Interviewer: The target is the bacterial transcription elongation factor GreA: MDRVPMTPEGHRALEAELKRHLEELRPQIVKDIEEARAHGDISENSEYEDAKHRQALCEGRIAELKGKLARAEIIRMEDLEPSDRVVFGTTVELEDQETEETVRYRIVGVDEADVSRGMISFSSPIGRALIGRSVGDEVQVRTPGGLRSFIIVDVHYQ

The starting binder is a nanobody, numbered sequentially rather than by an antibody scheme: QLQLVETGGGLVKPGGSLRLSCVVSGFTLGIYAMAWVRQAPGKELEWVSSISEVINRRYYEDSVKGRFTISTDNAKNTLYLQMSSLKPEDTAVYYCARGTGWFVQDIDDLDHWGQGTQVTVSS

Here is the predicted structure of the unmutated complex.
């Protein structure tokens, strides 16, 4: 029903993280709990309480990853006709009209977004301003430093 | 308040053309999928066309392919359906509708509807 678009790369990354949690982290935590019980009184055992805390975090992350993967719809760039138009999965080069610096953003799904790596959600303010625009278009985006104007200088379909 | 208002319907002879417009307010076109749905007299709702700007794809029901074109003008917050080579079978009330998300797979994916505009194709 509420399917979320995701890049193939983002989907693989989430699958890999889920696999590590299921096959490596969870079993190790279970083992750590068992060892903590063997070494002392559970009611005063900080080793046991720490392991239980890590178990709760691990199970929470597993549930979250399963939810994200279950609602994901993979959008493959090879299935799209390349053009100068910004769509999901494309990498957009923008020129800041004030500083003349170029920045790059990849338009991705909300569950794989990572601003520090230049991956922005299609539904974020800057993503919404870019979707459907083409090379040469000027877009205005609200940033923490105020309203900024950019020109789309290139769009990469891979 | 979300509103979708259709205009452009009317009476046209077979072979004629019409352009339907749907002006939206309360949301911005671009990330929500949009659709046209029609209902002929005595018939069930029939999906006609949809558009996802997120992936730049347009979809059409088989009987209208090559005759109808869906498009948007985001600056005017308007969805269009350009209809040409109209047939009596195209007679229906046409509705503009918004998807719950970025893509429309069927009518159950539509959560906001306009009032409809009548299209009559008759000699």
């Amino acid at each position: 029903m509420d399917r979320v678009p995701m890049t193939p790369e983002g989907h693989r990354a989430l699958e890999a993280e889920l696999k590590r949690h299921l096959e490596e982290l969870r079993p190790q935590i279970v083992k750590d709990i068992e060892e903590a019980r063997a070494h002392g009184d559970i009611s005063e055992n900080s080793e046991y309480e720490d392991a239980k805390h890590r178990q709760a975090l691990c199970e929470g992350r597993i549930a979250e990853l399963k939810g994200k993967l279950a609602r994901a719809e993979i959008i493959r760039m090879e299935d799209l006709e390349p053009s100068d138009r910004v769509v999901f999965g494309t990498t957009v080069e923008l020129e800041d009209q004030e500083t003349e610096e170029t920045v790059r953003y990849r338009i991705v799904g909300v569950d794989e977004a990572d601003v520090s790596r230049g991956m922005i959600s299609f539904s974020s303010p800057i993503g919404r301003a870019l979707i459907g625009r083409s090379v040469g278009d000027e877009v205005q985006v609200r940033t923490p430093g105020g309203l900024r104007s950019f020109i789309i200088v290139d769009v990469h379909y891979q | 308040q979300l509103q979708l208002v259709e205009t452009g319907g009317g009476l046209v002879k077979p072979g004629g053309s019409l352009r339907l417009s749907c002006v939206v307010s309360g949301f911005t076109l671009g990330i929500y999928a949009m659709a046209w749905v029609r209902q002929a007299p005595g018939k069930e709702l029939e999906w006609v066309s949809s558009i996802s700007e997120v992936i730049n794809r347009r979809y059409y029901e088989d009987s209208v392919k090559g005759r109808f074109t869906i498009s948007t003008d985001n600056a005017k917050n308007t969805l269009y359906l350009q209809m040409s080579s109209l047939k009596p079978e195209d007679t229906a009330v046409y509705y503009c509708a918004r998807g719950t998300g970025w893509f429309v797979q069927d009518i159950d994916d539509l959560d906001h509807w306009g009032q409809g505009t009548q299209v009559t194709v008759s000699s």

Where does it sit?

Designer: These structures are computer models, and every effect on binding is predicted from them, not measured. In the binder's CDR2, Val54 and Ile55 meet a hydrophobic patch formed by GreA's Ile75, Phe88 and Phe122. CDR3 lies against the target's Pro5, Glu73 and Ile75, while CDR1 reaches its Arg128.

Interviewer: How does Val54Thr alter the way the binder recognises the target?

Designer: Predicted recognition worsens sharply. Valine rests against GreA's Phe88 and Phe122, with a backbone-to-backbone hydrogen bond to Phe88. With threonine, the binder cannot be placed reliably. The shapes are similar, so the likely problem is a hydroxyl in nonpolar surroundings.

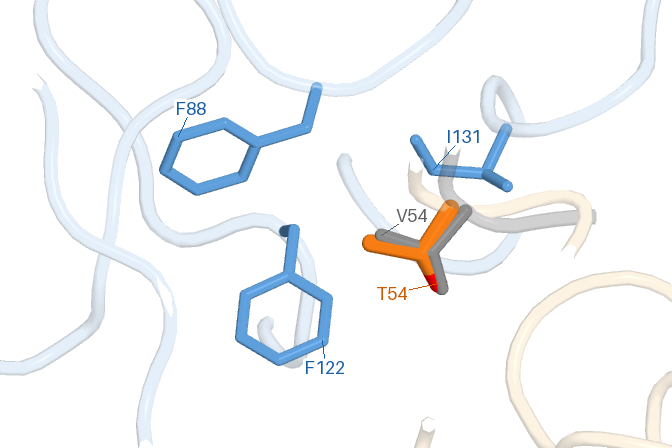
Val54Thr near target Phe88, Phe122 and Ile131, with the old side chain gray, the new one orange and target residues blue. Only one of the repeated predictions is pictured each time, with dashes for its possible hydrogen bonds; the text counts only contacts that most of the models share.

Interviewer: Is Ile55Lys a neutral change as far as binding goes?

Designer: No, it's predicted to be highly detrimental. Isoleucine leans on the target's Ile75, whereas the lysine variant yields no trustworthy arrangement. Burying a charge there is probably too costly.

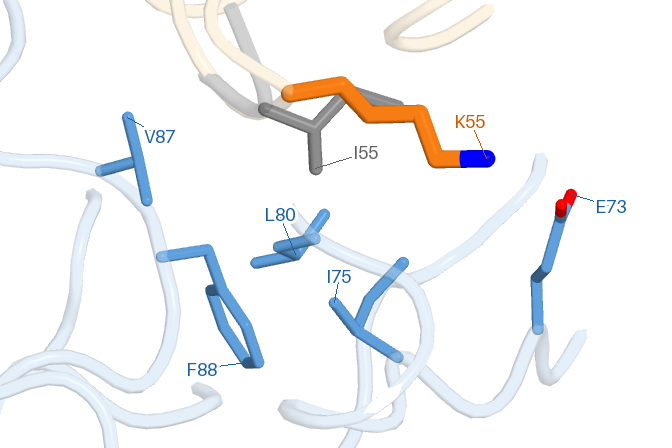
Ile55Lys with target Glu73, Ile75, Leu80, Val87 and Phe88.

Interviewer: Characterise the binding outcome of Phe103Arg.

Designer: Improved binding, by prediction. This CDR3 phenylalanine has no consistent partner, but arginine forms a salt bridge with GreA's Glu73, which may explain the gain. This becomes the working design.

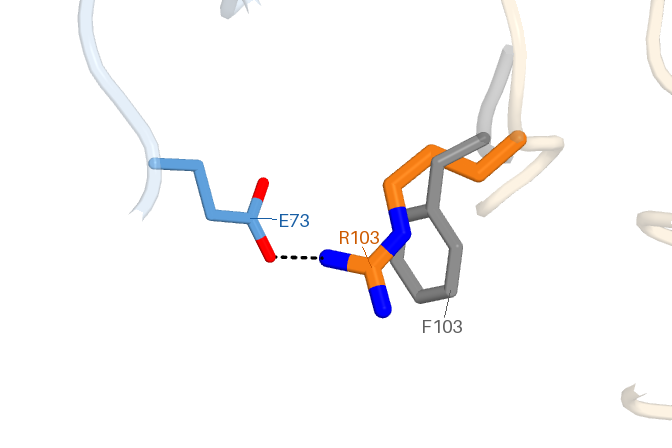
Phe103Arg with target Glu73.

Interviewer: Relative to that working design, would Gly101Leu be expected to raise or lower binding?

Designer: Lower it, most likely. The backbone of this CDR3 glycine hydrogen-bonds to the target's Asp2. Leucine instead meets target Arg128, and the binder shifts. Binder Arg57 loses its hydrogen bond to GreA's Asp79, although binder Arg58 also escapes the like charge of GreA's Arg85. The added bulk seems incompatible with the original seating.

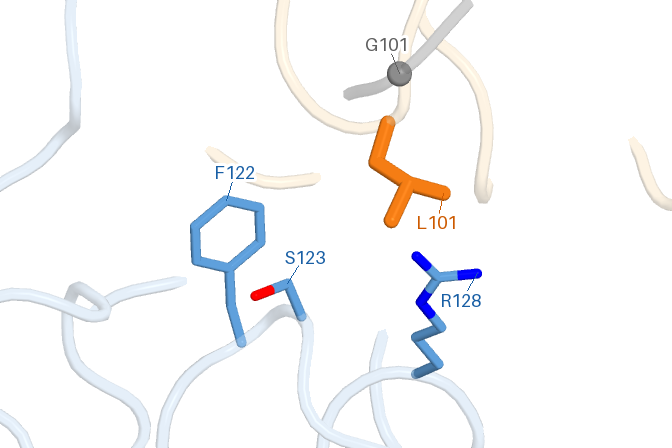
Gly101Leu with target Phe122, Ser123 and Arg128, the old binder overlaid on the new pose.

Interviewer: Suppose Arg103Glu were introduced. What would happen to binding?

Designer: It would probably weaken. The salt bridge to GreA's Glu73 disappears, and glutamate finds no lasting replacement. That pairing appears useful in this design, so arginine stays.

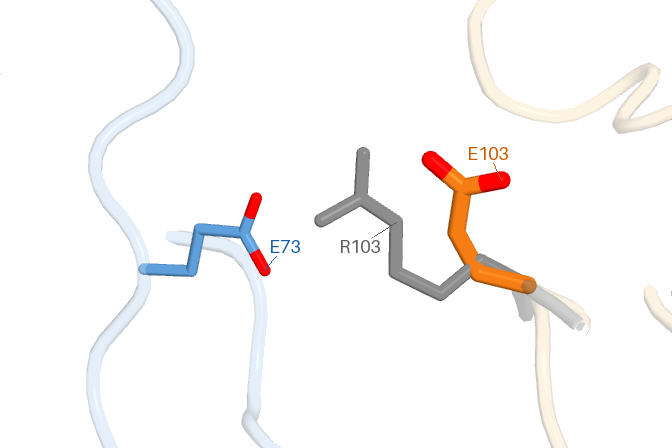
Arg103Glu with target Glu73.

Interviewer: Sort Glu53Leu into one of three bins: stronger binder, weaker binder, or no change.

Designer: Stronger binder, as modelled. This CDR2 position trades a salt bridge with GreA's Arg85 for glancing contacts with its Arg85, Val86, Val87 and Ile131. In the binder's framework, Thr72 gains a backbone hydrogen bond to that arginine, and Asn74 settles against target Gly132. A nonpolar residue may suit this partly greasy spot better than a charge that must shed water. The mutation is kept.

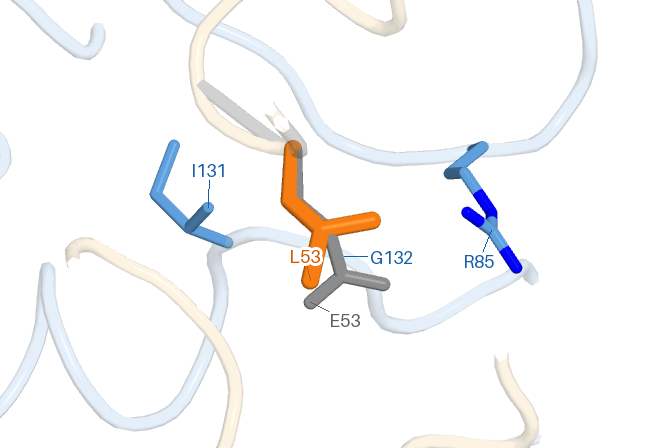
Glu53Leu with target Arg85, Ile131 and Gly132.

Interviewer: How does Tyr32Glu alter recognition?

Designer: Recognition is predicted to improve. The CDR1 tyrosine makes no persistent contact, while glutamate forms a salt bridge with Arg128 on a GreA helix, the likely source of the benefit. Binder Asn56 also comes against target Arg85, though the new framework contacts from Thr72 and Asn74 are lost. Glu32 joins Leu53 and Arg103 in the working design.

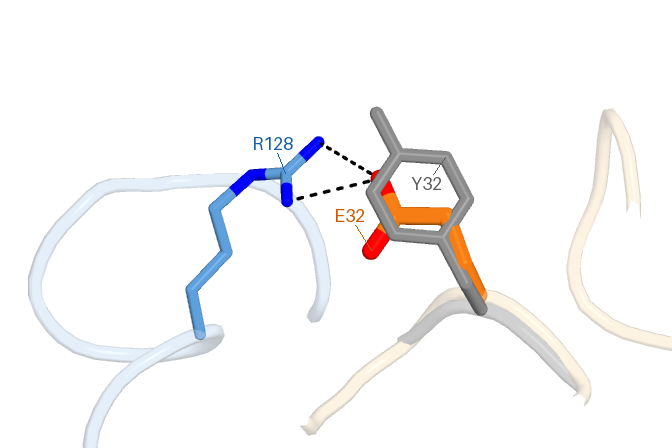
Tyr32Glu with target Arg128.

Interviewer: In this background, is Arg103Glu a neutral change?

Designer: Yes, about neutral in the prediction. The salt bridge gives way to a negative charge near GreA's Glu73, so the contacts don't explain the tolerance. Perhaps the mutations at binder positions 32 and 53 make that bridge less important than before. Arginine is retained.

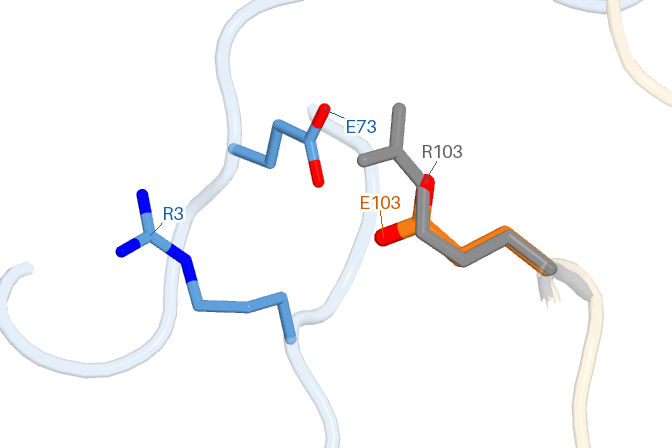
Arg103Glu with target Arg3 and Glu73.

Interviewer: Characterise the outcome of Leu53Met.

Designer: Essentially unchanged predicted binding. Both side chains brush GreA's Val86, Val87 and Ile131. Binder Thr72 and Asn74 regain target Arg85 and Gly132, while binder Ile31 and Asn56 lose target Ser123 and Arg85. Those exchanges may cancel, and either nonpolar residue seems adequate. Leucine stays.

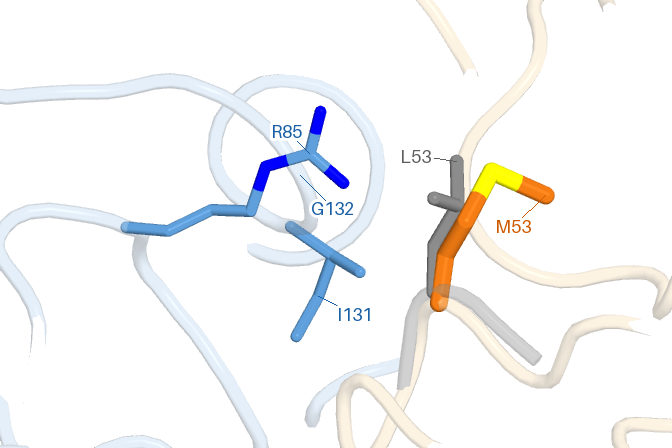
Leu53Met with target Arg85, Ile131 and Gly132.

Interviewer: Would Thr100Arg be expected to raise or lower binding?

Designer: Neither; it would likely leave binding unchanged. At this CDR3 position, both residues only graze the target's Asp2. Despite the opposite charges, no salt bridge appears, and threonine remains.

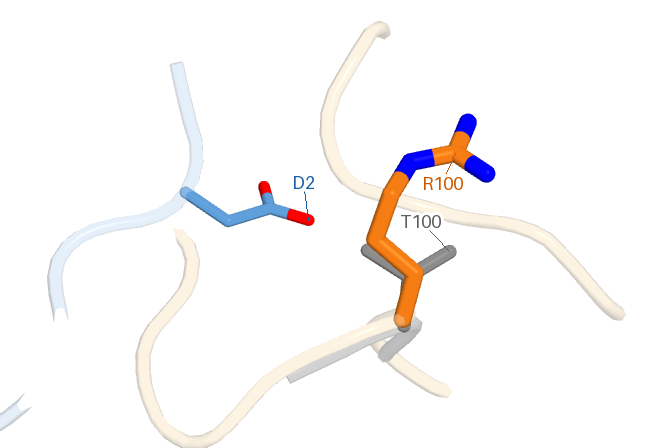
Thr100Arg with target Asp2.

Interviewer: Suppose the binder carried Ile55Val. What would happen?

Designer: Little change is predicted. Valine preserves isoleucine's contacts with GreA's Ile75 and Leu80, suggesting that a slightly smaller branched hydrocarbon suffices. The working design keeps isoleucine.

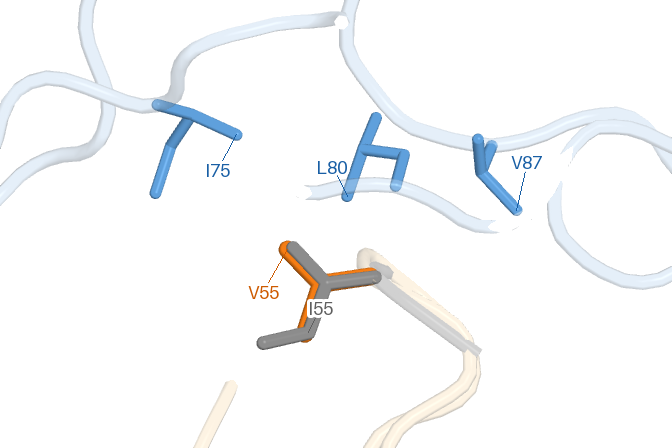
Ile55Val with target Ile75, Leu80 and Val87.

Interviewer: Which bin does Arg57Lys belong in: stronger, weaker, or no change?

Designer: No change, as computed. Both residues reach from CDR2 to hydrogen-bond with the backbone of GreA's Asp79, so either long, positively charged donor apparently serves. Arginine stays.

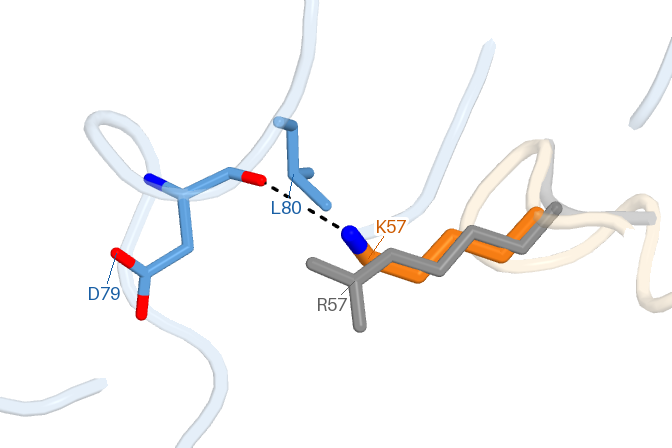
Arg57Lys with target Asp79 and Leu80.

Interviewer: What does Ile55Phe do to recognition?

Designer: Predicted recognition becomes much worse. Isoleucine nestles against GreA's Ile75 and Leu80. The ring keeps Ile75 but exchanges Leu80 for the target's Pro5 and Phe88, and binder Ile31 loses target Ile131. New framework contacts, from Thr72 and Asn74 to GreA's Arg85 and from Asn74 to its Gly132, don't compensate. The ring is probably too bulky, so being hydrophobic isn't enough here.

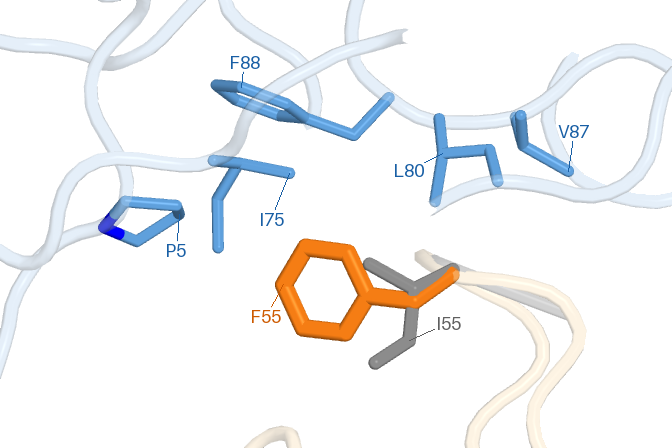
Ile55Phe with target Pro5, Ile75, Leu80, Val87 and Phe88.

Interviewer: Is Ile31Met neutral for binding?

Designer: No, it's expected to be detrimental. This CDR1 isoleucine fits against GreA's Phe122, Ser123, Arg128 and Ile131. Methionine loses the Ile131 contact, and binder Asn56 parts from target Arg85. A branched side chain may fill this space better than a flexible, linear one.

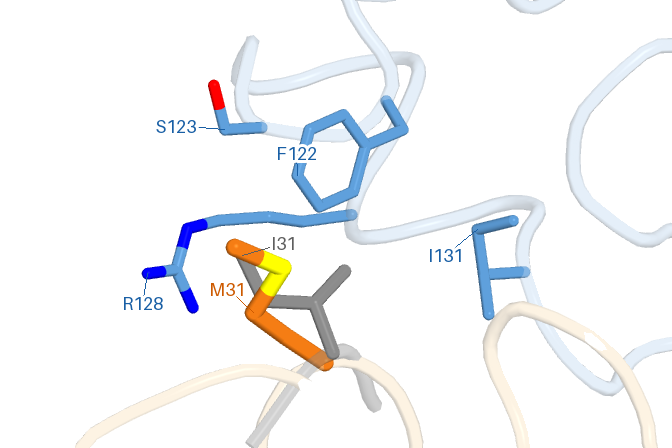
Ile31Met with target Phe122, Ser123, Arg128 and Ile131.

Interviewer: How would you characterise Trp102Phe?

Designer: Binding is predicted to be about the same. The CDR3 tryptophan covers GreA's Pro5, Glu73 and Ile75 and hydrogen-bonds to its Arg3 backbone. Phenylalanine cannot make that bond but still touches all those residues, while binder Thr100 gains a hydrogen bond to target Asp2. Aromatic coverage may be what matters most, or the new bond may compensate. Tryptophan is retained.

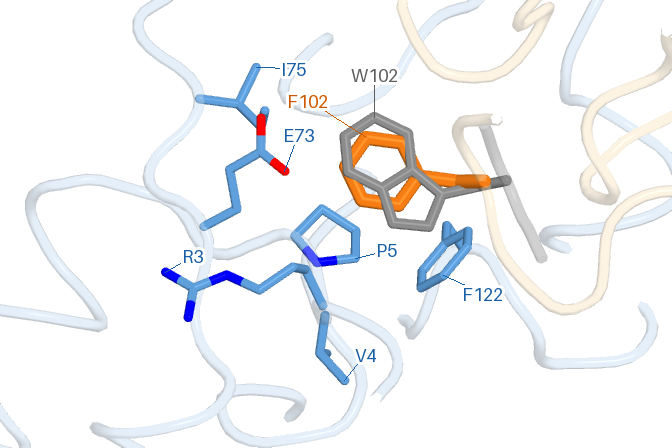
Trp102Phe with target Arg3, Val4, Pro5, Glu73, Ile75 and Phe122.

Interviewer: Would Gly30Glu be expected to raise or lower binding?

Designer: Lower it, most likely. This CDR1 glycine skims GreA's Ile131, whereas glutamate lightly touches its Arg128 without forming a salt bridge. Such faint contacts don't explain the loss, though the loop might need glycine's backbone freedom.

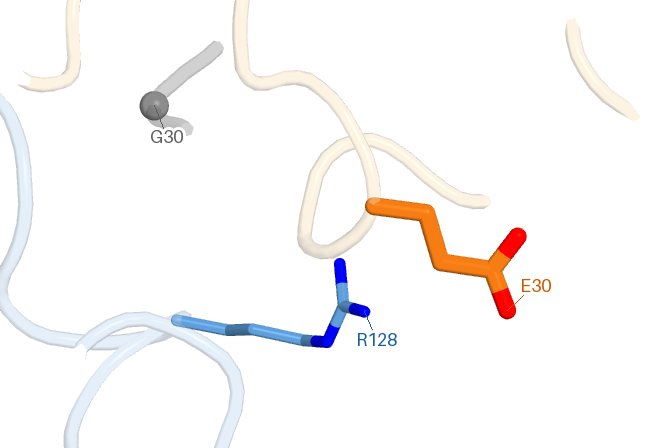
Gly30Glu with target Arg128, the old binder overlaid on the new pose.

Interviewer: Which design comes out best overall?

Designer: Tyr32Glu+Glu53Leu+Phe103Arg, which has a confidently modelled interface and is predicted to bind far better than the starting nanobody. Its sequence is: QLQLVETGGGLVKPGGSLRLSCVVSGFTLGIEAMAWVRQAPGKELEWVSSISLVINRRYYEDSVKGRFTISTDNAKNTLYLQMSSLKPEDTAVYYCARGTGWRVQDIDDLDHWGQGTQVTVSS

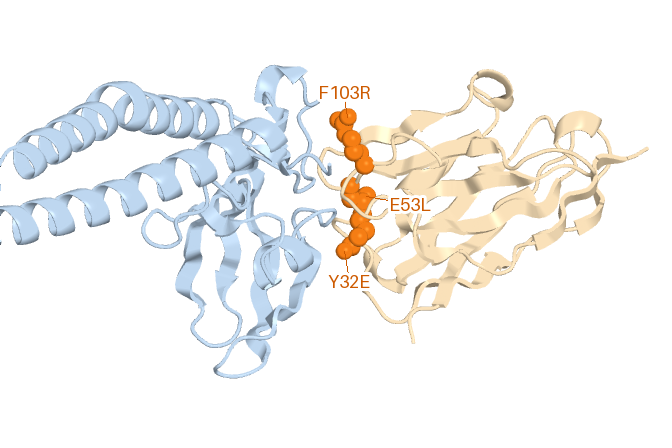
The final complex, with GreA pale blue, the binder pale orange and the side chains of Tyr32Glu+Glu53Leu+Phe103Arg as orange spheres.

Interviewer: What does this target want from a binder?

Designer: The predictions favor a closely fitted hydrophobic centre. Binder Val54 sits against GreA's Phe88 and Phe122, isoleucine or valine at binder position 55 meets target Ile75 and Leu80, and binder Ile31 spans target Phe122 and Ile131. Tryptophan or phenylalanine at binder position 102 covers the surface around GreA's Pro5.

Around that centre, they favor a binder with leucine or methionine at 53, glutamate at 32 facing target Arg128, and arginine or lysine at 57 reaching the backbone of target Asp79. Binder Arg103, opposite GreA's Glu73, helps initially but appears dispensable once the binder has Glu32 and Leu53.

They argue against giving the binder polar threonine at 54, lysine or bulky phenylalanine at 55, methionine at 31, or leucine and glutamate in place of Gly101 and Gly30. A nearby opposite charge is no guarantee of a gain: the added charges that improve predicted binding here are those that form a salt bridge.